# Nanobody mutations at the GarA interface

The target is GarA, a bacterial regulator of glycogen accumulation. The site spans a largely hydrophobic strand surface and neighbouring loops rich in aspartate and glycine.

Target sequence: MAKLKFNTDYMGPEYLLQKRDTFIGRAPDNDITIPDYRIFSTLPLSTQNAKYRTLRHVSRRHAVIQQIGEEYFIIDIGNDGQGSTRGTFVNDERISPGVKHPLKNGDRIRFGDVECLFVEE

Starting nanobody: QVQLQESGGGLVQAGGSLRLSCAASGSVLIGLAVGWYRQAPGKEREFVAGISFRSSTKYADSVKGRFTISRDNDTVYLQMNSLKPEDTAVYYCAAANNLRRILSGSAYYWGQGTQVTVSS

A model of the two together, with the target as the first chain:
């Protein structure tokens, strides 16, 4: 069972990766939205405004995590298929747009300026 | 740059079937809406079928029940059954960030096209 763990006030602590394709981004039609609008909307407006600079760097459709068998891969996809504007990073290395990048337990993933941990148990 | 490539066109007799494929080079189609348009000589390009990034579909009335659009990993397919001579056209794959852009003809990327010819 794999999951993403966030340590921010605009995300929940954990998100299970239960689909073959898990879409991640700011647009509401993603599987994991950044921010999690159910949580973000409960924060004070001043807090929401303060987070906007960070959150604006997450593309509306930023990346997808794909499960193939027992392995997981992340793909930087962006709004137009040419990659996210501010990038997807695995352990601080920017991954190439459109290329499947393997994930392993403990990898740190960053969508623009928003970081999470990939955990596999 | 995303470049779309169609395959699977050809000559087929009326009542036959063909399957068209659309793939991207230098990228993947995951996350994009994809559609098929066609253009016969002397006619305007017309929408045939489209599929959203989550596999929701739309069809032109003229092909409903005969054509099926689907997607698998990096490829979008158009299964064309019960082909008629009036289906003869160059078929173009189109991609955009949402199905609305596909339906409006405002796609970001277009393929070179593949010829489908249906003979009597």
């Amino acid at each position: 069972m794999a999951k993403l763990k966030f340590n921010t006030d605009y995300m929940g602590p954990e998100y299970l990766l239960q689909k073959r394709d898990t879409f991640i981004g700011r647009a509401p039609d993603n599987d994991i939205t950044i921010p999690d609008y159910r949580i973000f909307s409960t924060l004070p407006l001043s807090t929401q405004n303060a987070k906007y600079r960070t959150l604006r760097h997450v593309s509306r459709r930023h990346a997808v995590i794909q499960q193939i068998g027992e392995e997981y891969f992340i793909i930087d996809i962006g709004n137009d298929g040419q990659g996210s504007t501010r990038g997807t990073f695995v352990n601080d290395e920017r991954i190439s747009p459109g290329v499947k990048h393997p994930l392993k337990n403990g990898d740190r993933i960053r969508f623009g300026d928003v970081e999470c941990l990939f955990v596999e148990e | 740059q995303v470049q779309l490539q169609e395959s699977g066109g050809g000559l087929v007799q009326a009542g036959g079937s063909l399957r068209l494929s659309c793939a991207a080079s230098g990228s993947v189609l995951i996350g994009l809406a994809v559609g098929w348009y066609r253009q016969a000589p002397g006619k305007e390009r017309e929408f045939v079928a489209g599929i959203s990034f989550r596999s929701s579909t739309k069809y032109a009335d003229s092909v409903k029940g005969r054509f099926t659009i689907s997607r698998d990993n990096d490829t979008v397919y158009l299964q064309m059954n019960s082909l008629k001579p009036e289906d003869t056209a160059v078929y173009y794959c189109a991609a955009a960030n949402n199905l609305r852009r596909i339906l409006s003809g405002s796609a970001y990327y277009w393929g070179q096209g593949t010829q489908v010819t249906v003979s009597s």

All structures and binding outcomes here are computed predictions, not measurements. Numbering is sequential along each chain and follows no antibody scheme, and every mutation is in the binder.

## Contacts of the three CDR loops

Round 1. After R54->G and Y109->N, predicted affinity is far lower than for the starting design. Binder R54 in CDR2 forms a salt bridge with target D31 and hydrogen-bonds to the target D29 backbone, while Y109 in CDR3 bonds to target D80 and Q82. Shorter residues probably cannot reach these partners, although the variant has no reliable modelled placement. The starting design remains the current lead.

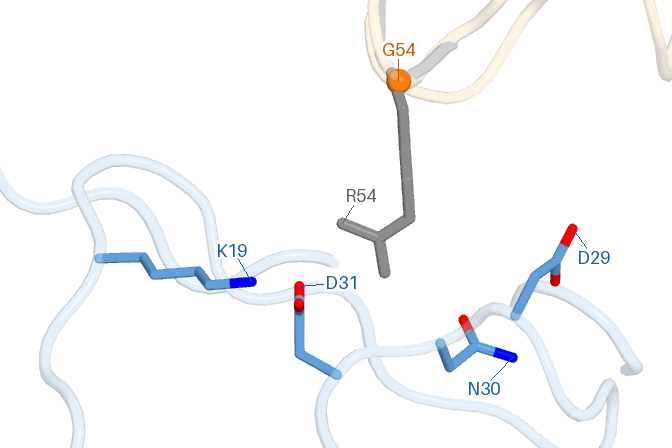
R54->G overlaid on the earlier complex near target K19, D29 and D31, with the old side chain gray, the new residue orange and target residues blue. Only one of the repeated predictions is pictured each time, with dashes for its possible hydrogen bonds; a bond that most other predictions lack is treated as absent in the text.

Round 2. For I30->F with L32->R, the model reports severely impaired binding. In the lead's CDR1, I30 rests against target F23, V64 and Q66, and L32 against target D80. Both replacements are larger and may crowd these surfaces, but their positions are uncertain.

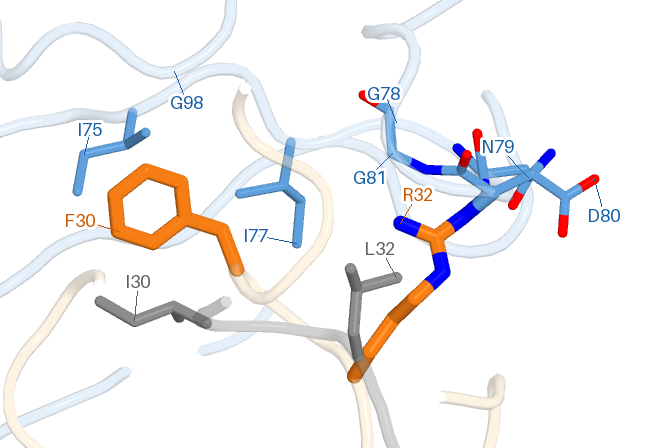
I30->F and L32->R near target I75, I77, D80 and G81.

Round 3. In the S27->L, Y109->R variant, the predicted interaction is strengthened. Binder L27 trades serine's hydrogen bond to target G81 for packing, while binder R109 loses tyrosine's hydrogen bonds and only grazes target Q82. Binder V28, I30 and N73 gain contacts with target P97, I77 and Q66, respectively. Better seating of CDR1 may outweigh the lost bonds, and both mutations enter the current lead.

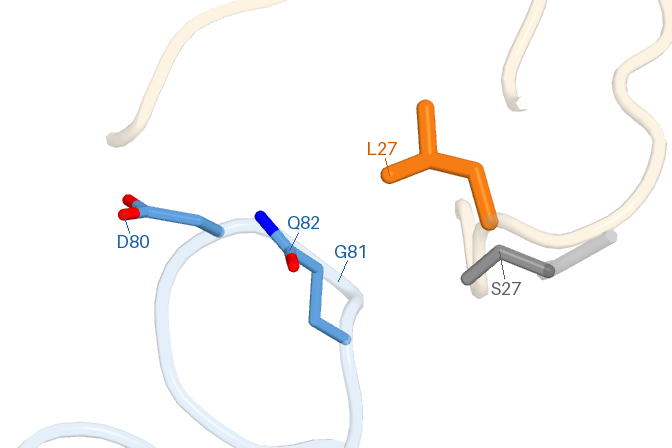
S27->L beside target D80, G81 and Q82, with the old binder overlaid on the new complex.

Round 4. The binder carrying F53->Y and R54->P is predicted to fall far below the current lead, with no dependable binding geometry. Binder F53 lies against target F23, D29 and R61, where an added hydroxyl may fit poorly. Proline cannot form the salt bridge to target D31 and could also distort CDR2.

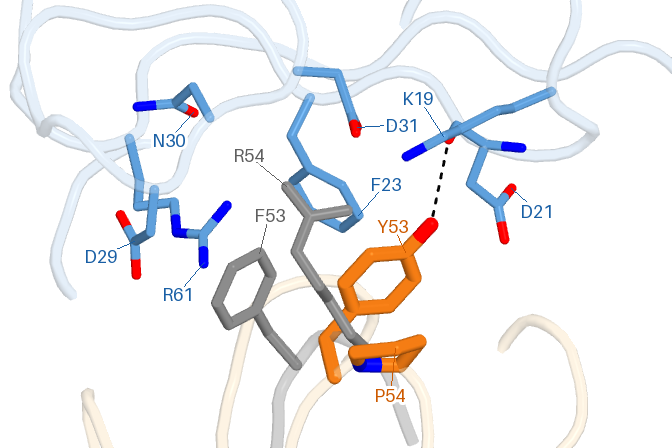
F53->Y and R54->P near target F23, D29, D31 and R61.

Round 5. After L32->K, F53->L, R54->K and N97->D, computed affinity is much lower. Binder N97 hydrogen-bonds to target D80, which an aspartate would probably repel. Lysine preserves the charge at binder position 54, but with four changes and no trustworthy placement, its adequacy cannot be judged.

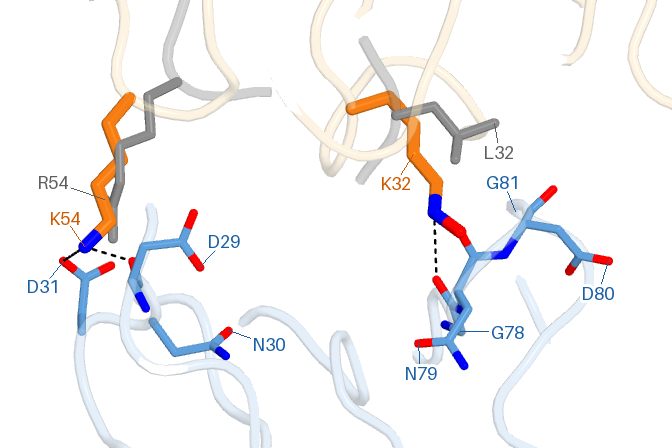
R54->K and L32->K near target D29, D31, D80 and G81.

Round 6. Modelling L32->D with F53->I gives greatly impaired binding and leaves the complex ill-defined. Binder L32 covers target D80 and G81, so aspartate would bring like charges together. Isoleucine also removes the aromatic ring that meets target F23.

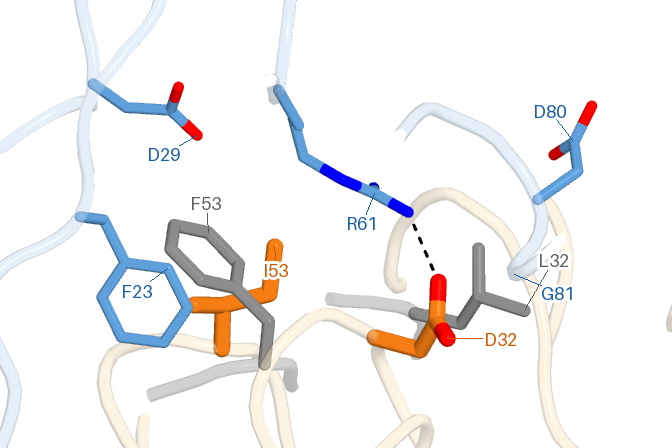
F53->I and L32->D near target F23, D29, R61 and D80.

Round 7. In the I30->V, G31->S, L32->I, R54->W variant, the predicted interaction is sharply weakened. Valine shortens a side chain that reaches target F23, I75 and I77, and tryptophan removes the charge paired with target D31. Either could matter, but the model settles on no arrangement that would show which.

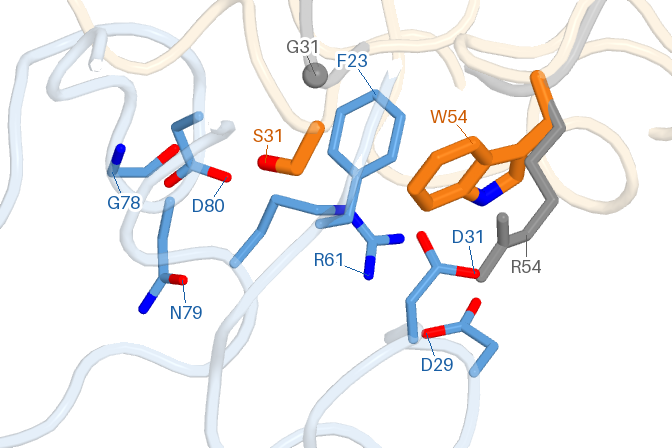
R54->W and G31->S overlaid on the earlier complex near target F23, D29, D31 and R61.

Round 8. With V28->T, G31->D and R54->N, the binder is expected to trail the current lead by a wide margin. Binder V28 nestles among target I77, G81, P97 and G98, and binder G31 skims target F23, R61 and I77. The new contacts are uncertain, but added polarity here and loss of the arginine's salt bridge are plausible costs.

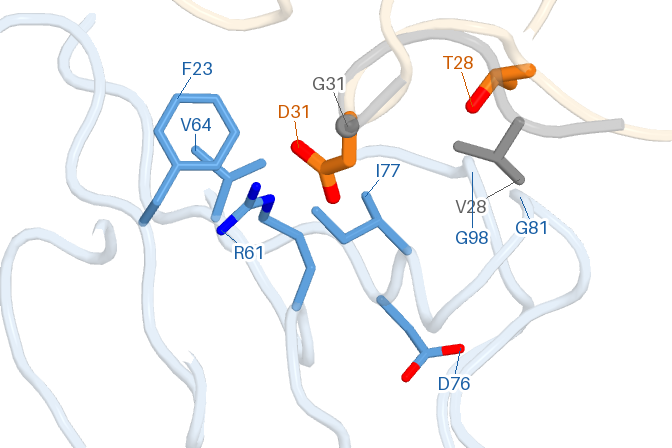
V28->T and G31->D overlaid on the earlier complex near target F23, R61, I77 and G81.

Round 9. After V28->I, L32->V and R54->T, predicted affinity is far lower, and no credible complex emerges. The CDR1 changes keep hydrophobic character but alter shape near target G81. Threonine cannot form a salt bridge with target D31, which again suggests, without isolating it, a role for binder R54.

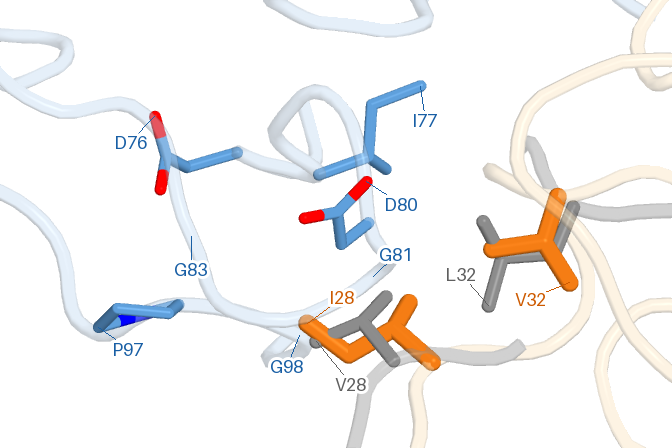
V28->I and L32->V near target I77, D80, G81 and P97.

## The surface around target R61 and D29

Round 10. For N97->F with S106->G, the model reports improved binding. Binder F97 gives up the hydrogen bond to target D80 and lies against target R60, R61 and N79, while binder V28 loses contact with target P97. Binder position 106 makes no lasting contact before or after. Aromatic packing against arginines may help, though a change in CDR3 flexibility could too. Both mutations are carried forward.

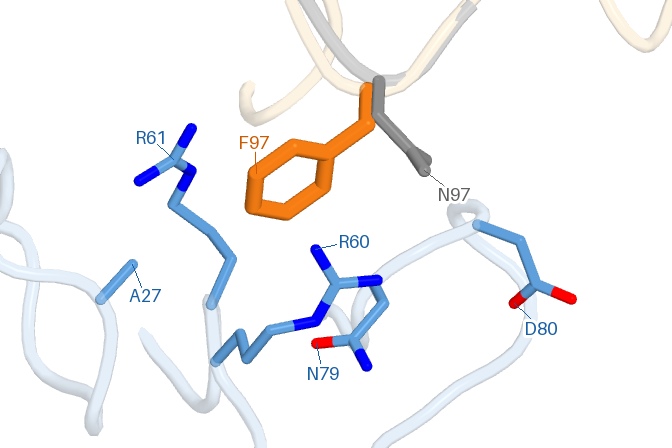
N97->F beside target R60, R61, N79 and D80.

Round 11. In the G26->S, A33->T, F53->R variant, the modelled interaction is weakened. Binder R53 still packs against target F23 and R61, and adds a salt bridge to target D29 and a hydrogen bond to target N30. Repulsion from target R61 may offset these gains. Binder S26 only brushes target G98, and binder T33 has no steady partner.

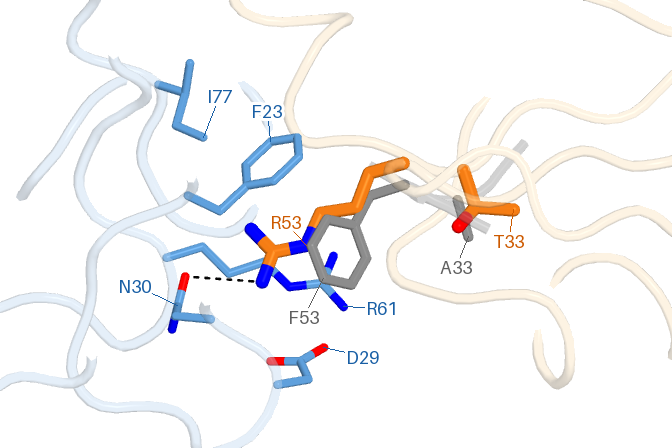
F53->R and A33->T near target F23, D29, N30 and R61.

Round 12. The binder carrying F53->R and L103->R is predicted to underperform the current lead. Binder R53 again pairs with target D29 close to the positive charge of target R61, while neither residue at binder position 103 holds a target contact. This suggests that R53 is a poor trade in this background.

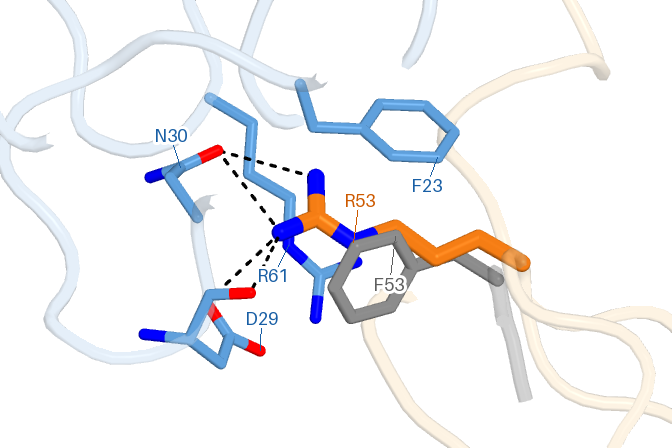
F53->R among target F23, D29, N30 and R61.

Round 13. After G26->S, F53->R, F97->N and Y108->A, predicted affinity is higher. Binder R53 again bonds to target D29 and N30. The restored binder N97 packs against target R61, N79 and D80, with backbone hydrogen bonds to R61 and D80, and binder A108 keeps tyrosine's contact with target D80. CDR1 shifts, so that its L27 leaves target G81 for I75 and G98, pairing backbones with G98. Since R53 featured in two weaker variants, its value may depend on the accompanying CDR3 changes. All four mutations join the current lead.

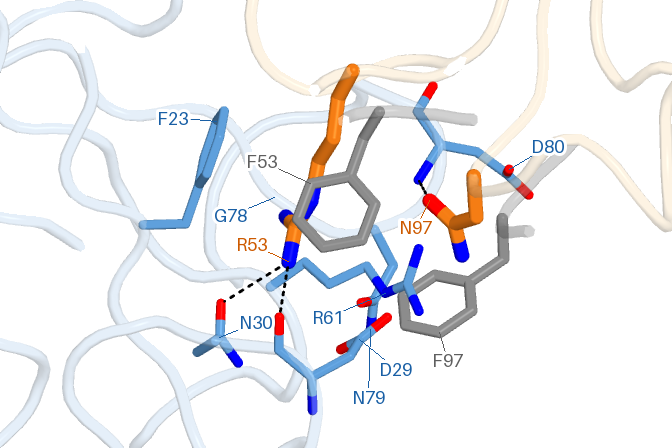
F97->N and F53->R near target D29, N30, R61, N79 and D80.

## Positions flanking the contact residues

Round 14. Modelling A33->T, S52->N and S55->G gives improved binding. None of these positions touches the target steadily, before or after, so their contacts do not explain the result. Binder R53 gains packing against target R61, and binder A107 replaces A108 against target D80, hinting at altered loop shape. All three mutations are retained.

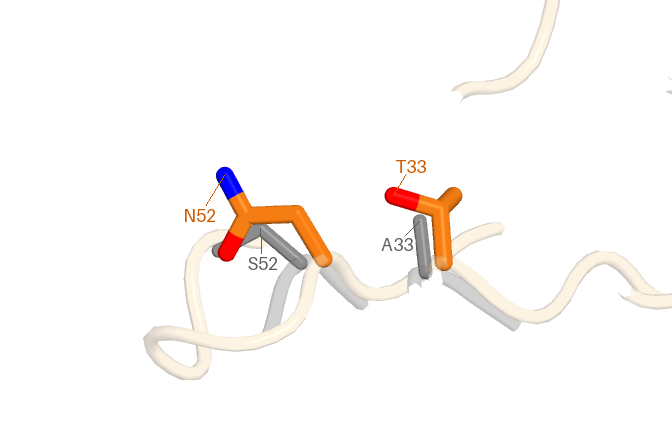
A33->T and S52->N, with no target residue close enough to be drawn.

## CDR1 and its neighbours on the strand surface

Round 15. In the S26->T, V28->A, G31->W variant, the predicted interaction is greatly weakened, and the binder cannot be placed reliably. Alanine trims the side chain that meets target G81 and P97. Tryptophan probably lacks room where glycine passes close to target F23, R61 and I77.

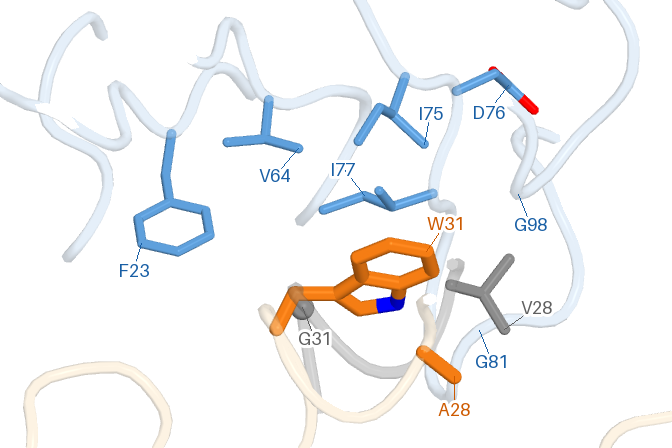
G31->W and V28->A near target F23, V64, I77 and G81.

Round 16. With L27->T and V28->I, the binder is expected to bind less well than the current lead. Binder T27 keeps contact with target I75 and K100 and adds a hydrogen bond to target G98. However, binder I28 loses valine's close packing, and binder I30 moves from target F23 to D21 and Q66. A poorer hydrophobic fit may outweigh the added bond.

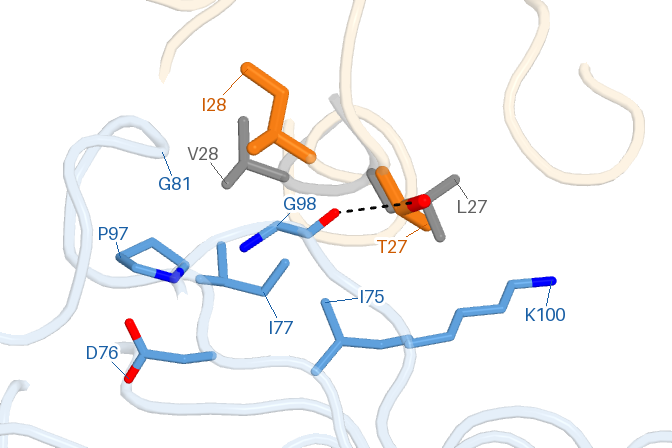
L27->T and V28->I near target I75, I77, G98 and K100.

Round 17. After L27->F, V28->A, R54->Y and N97->Y, computed affinity is much lower. Binder F27 abandons target I75, G98 and K100, and binder A28 loses target P97. Binder Y54 touches target D31 without a salt bridge, and the lead's bridge from binder R101 to target D80 also disappears. Hydrogen bonds from binder Y97 to target R60 and R61 apparently do not compensate.

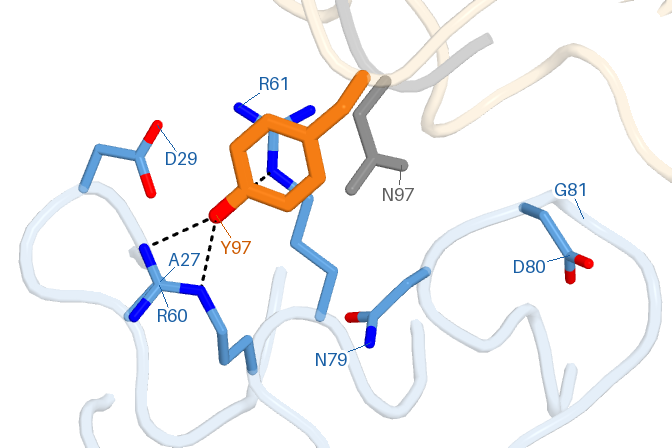
N97->Y beside target R60, R61, N79 and D80.

Round 18. For G31->L, L32->W and R53->M, the model reports severely impaired binding and no well-defined complex. The bulkier CDR1 residues may clash near target F23 and D80, and methionine cannot reproduce arginine's polar bonds to target D29 and N30.

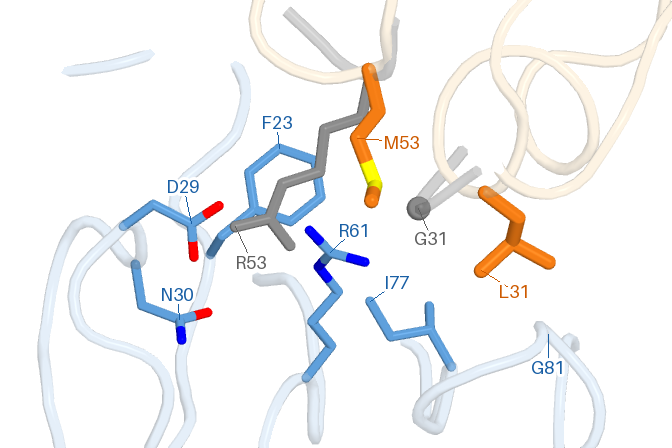
R53->M and G31->L near target F23, D29, N30 and R61.

## The assembled interface

The best design is the lead from round 14, predicted to bind far better than the start through a confidently modelled interface. It carries G26->S, S27->L, A33->T, S52->N, F53->R, S55->G, S106->G, Y108->A and Y109->R.

Final nanobody: QVQLQESGGGLVQAGGSLRLSCAASSLVLIGLTVGWYRQAPGKEREFVAGINRRGSTKYADSVKGRFTISRDNDTVYLQMNSLKPEDTAVYYCAAANNLRRILSGGAARWGQGTQVTVSS

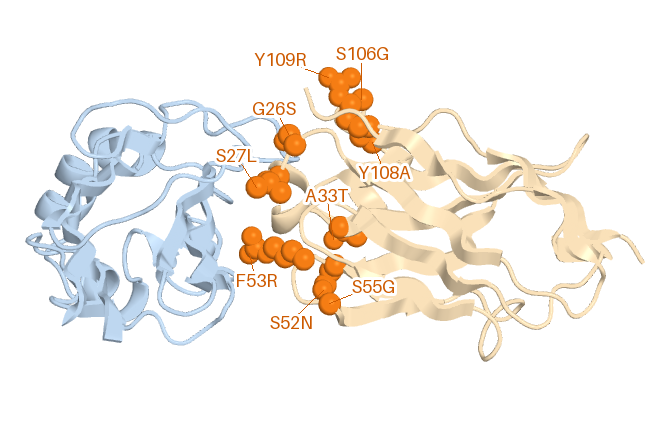
The final complex, with the target pale blue, the binder pale orange and side chains that differ from the start as orange spheres.

The predictions favor aliphatic side chains in CDR1: L27 against target I75, G98 and K100, V28 against target G81 and P97, I30 against target F23 and V64, and L32 against target D80 and G81. For the acidic loops they favor positive or hydrogen-bonding partners, with binder R54 at target D31 and binder N97 and R101 at target D80. Binder R53 complements target D29 but sits near target R61, and is favored only in the background containing binder N97 and A108.

The predictions disfavor replacing binder R54, V28 or L32, or adding a side chain at binder G31. Every such variant has weaker predicted binding, although each also carries other mutations, so no single cause is established.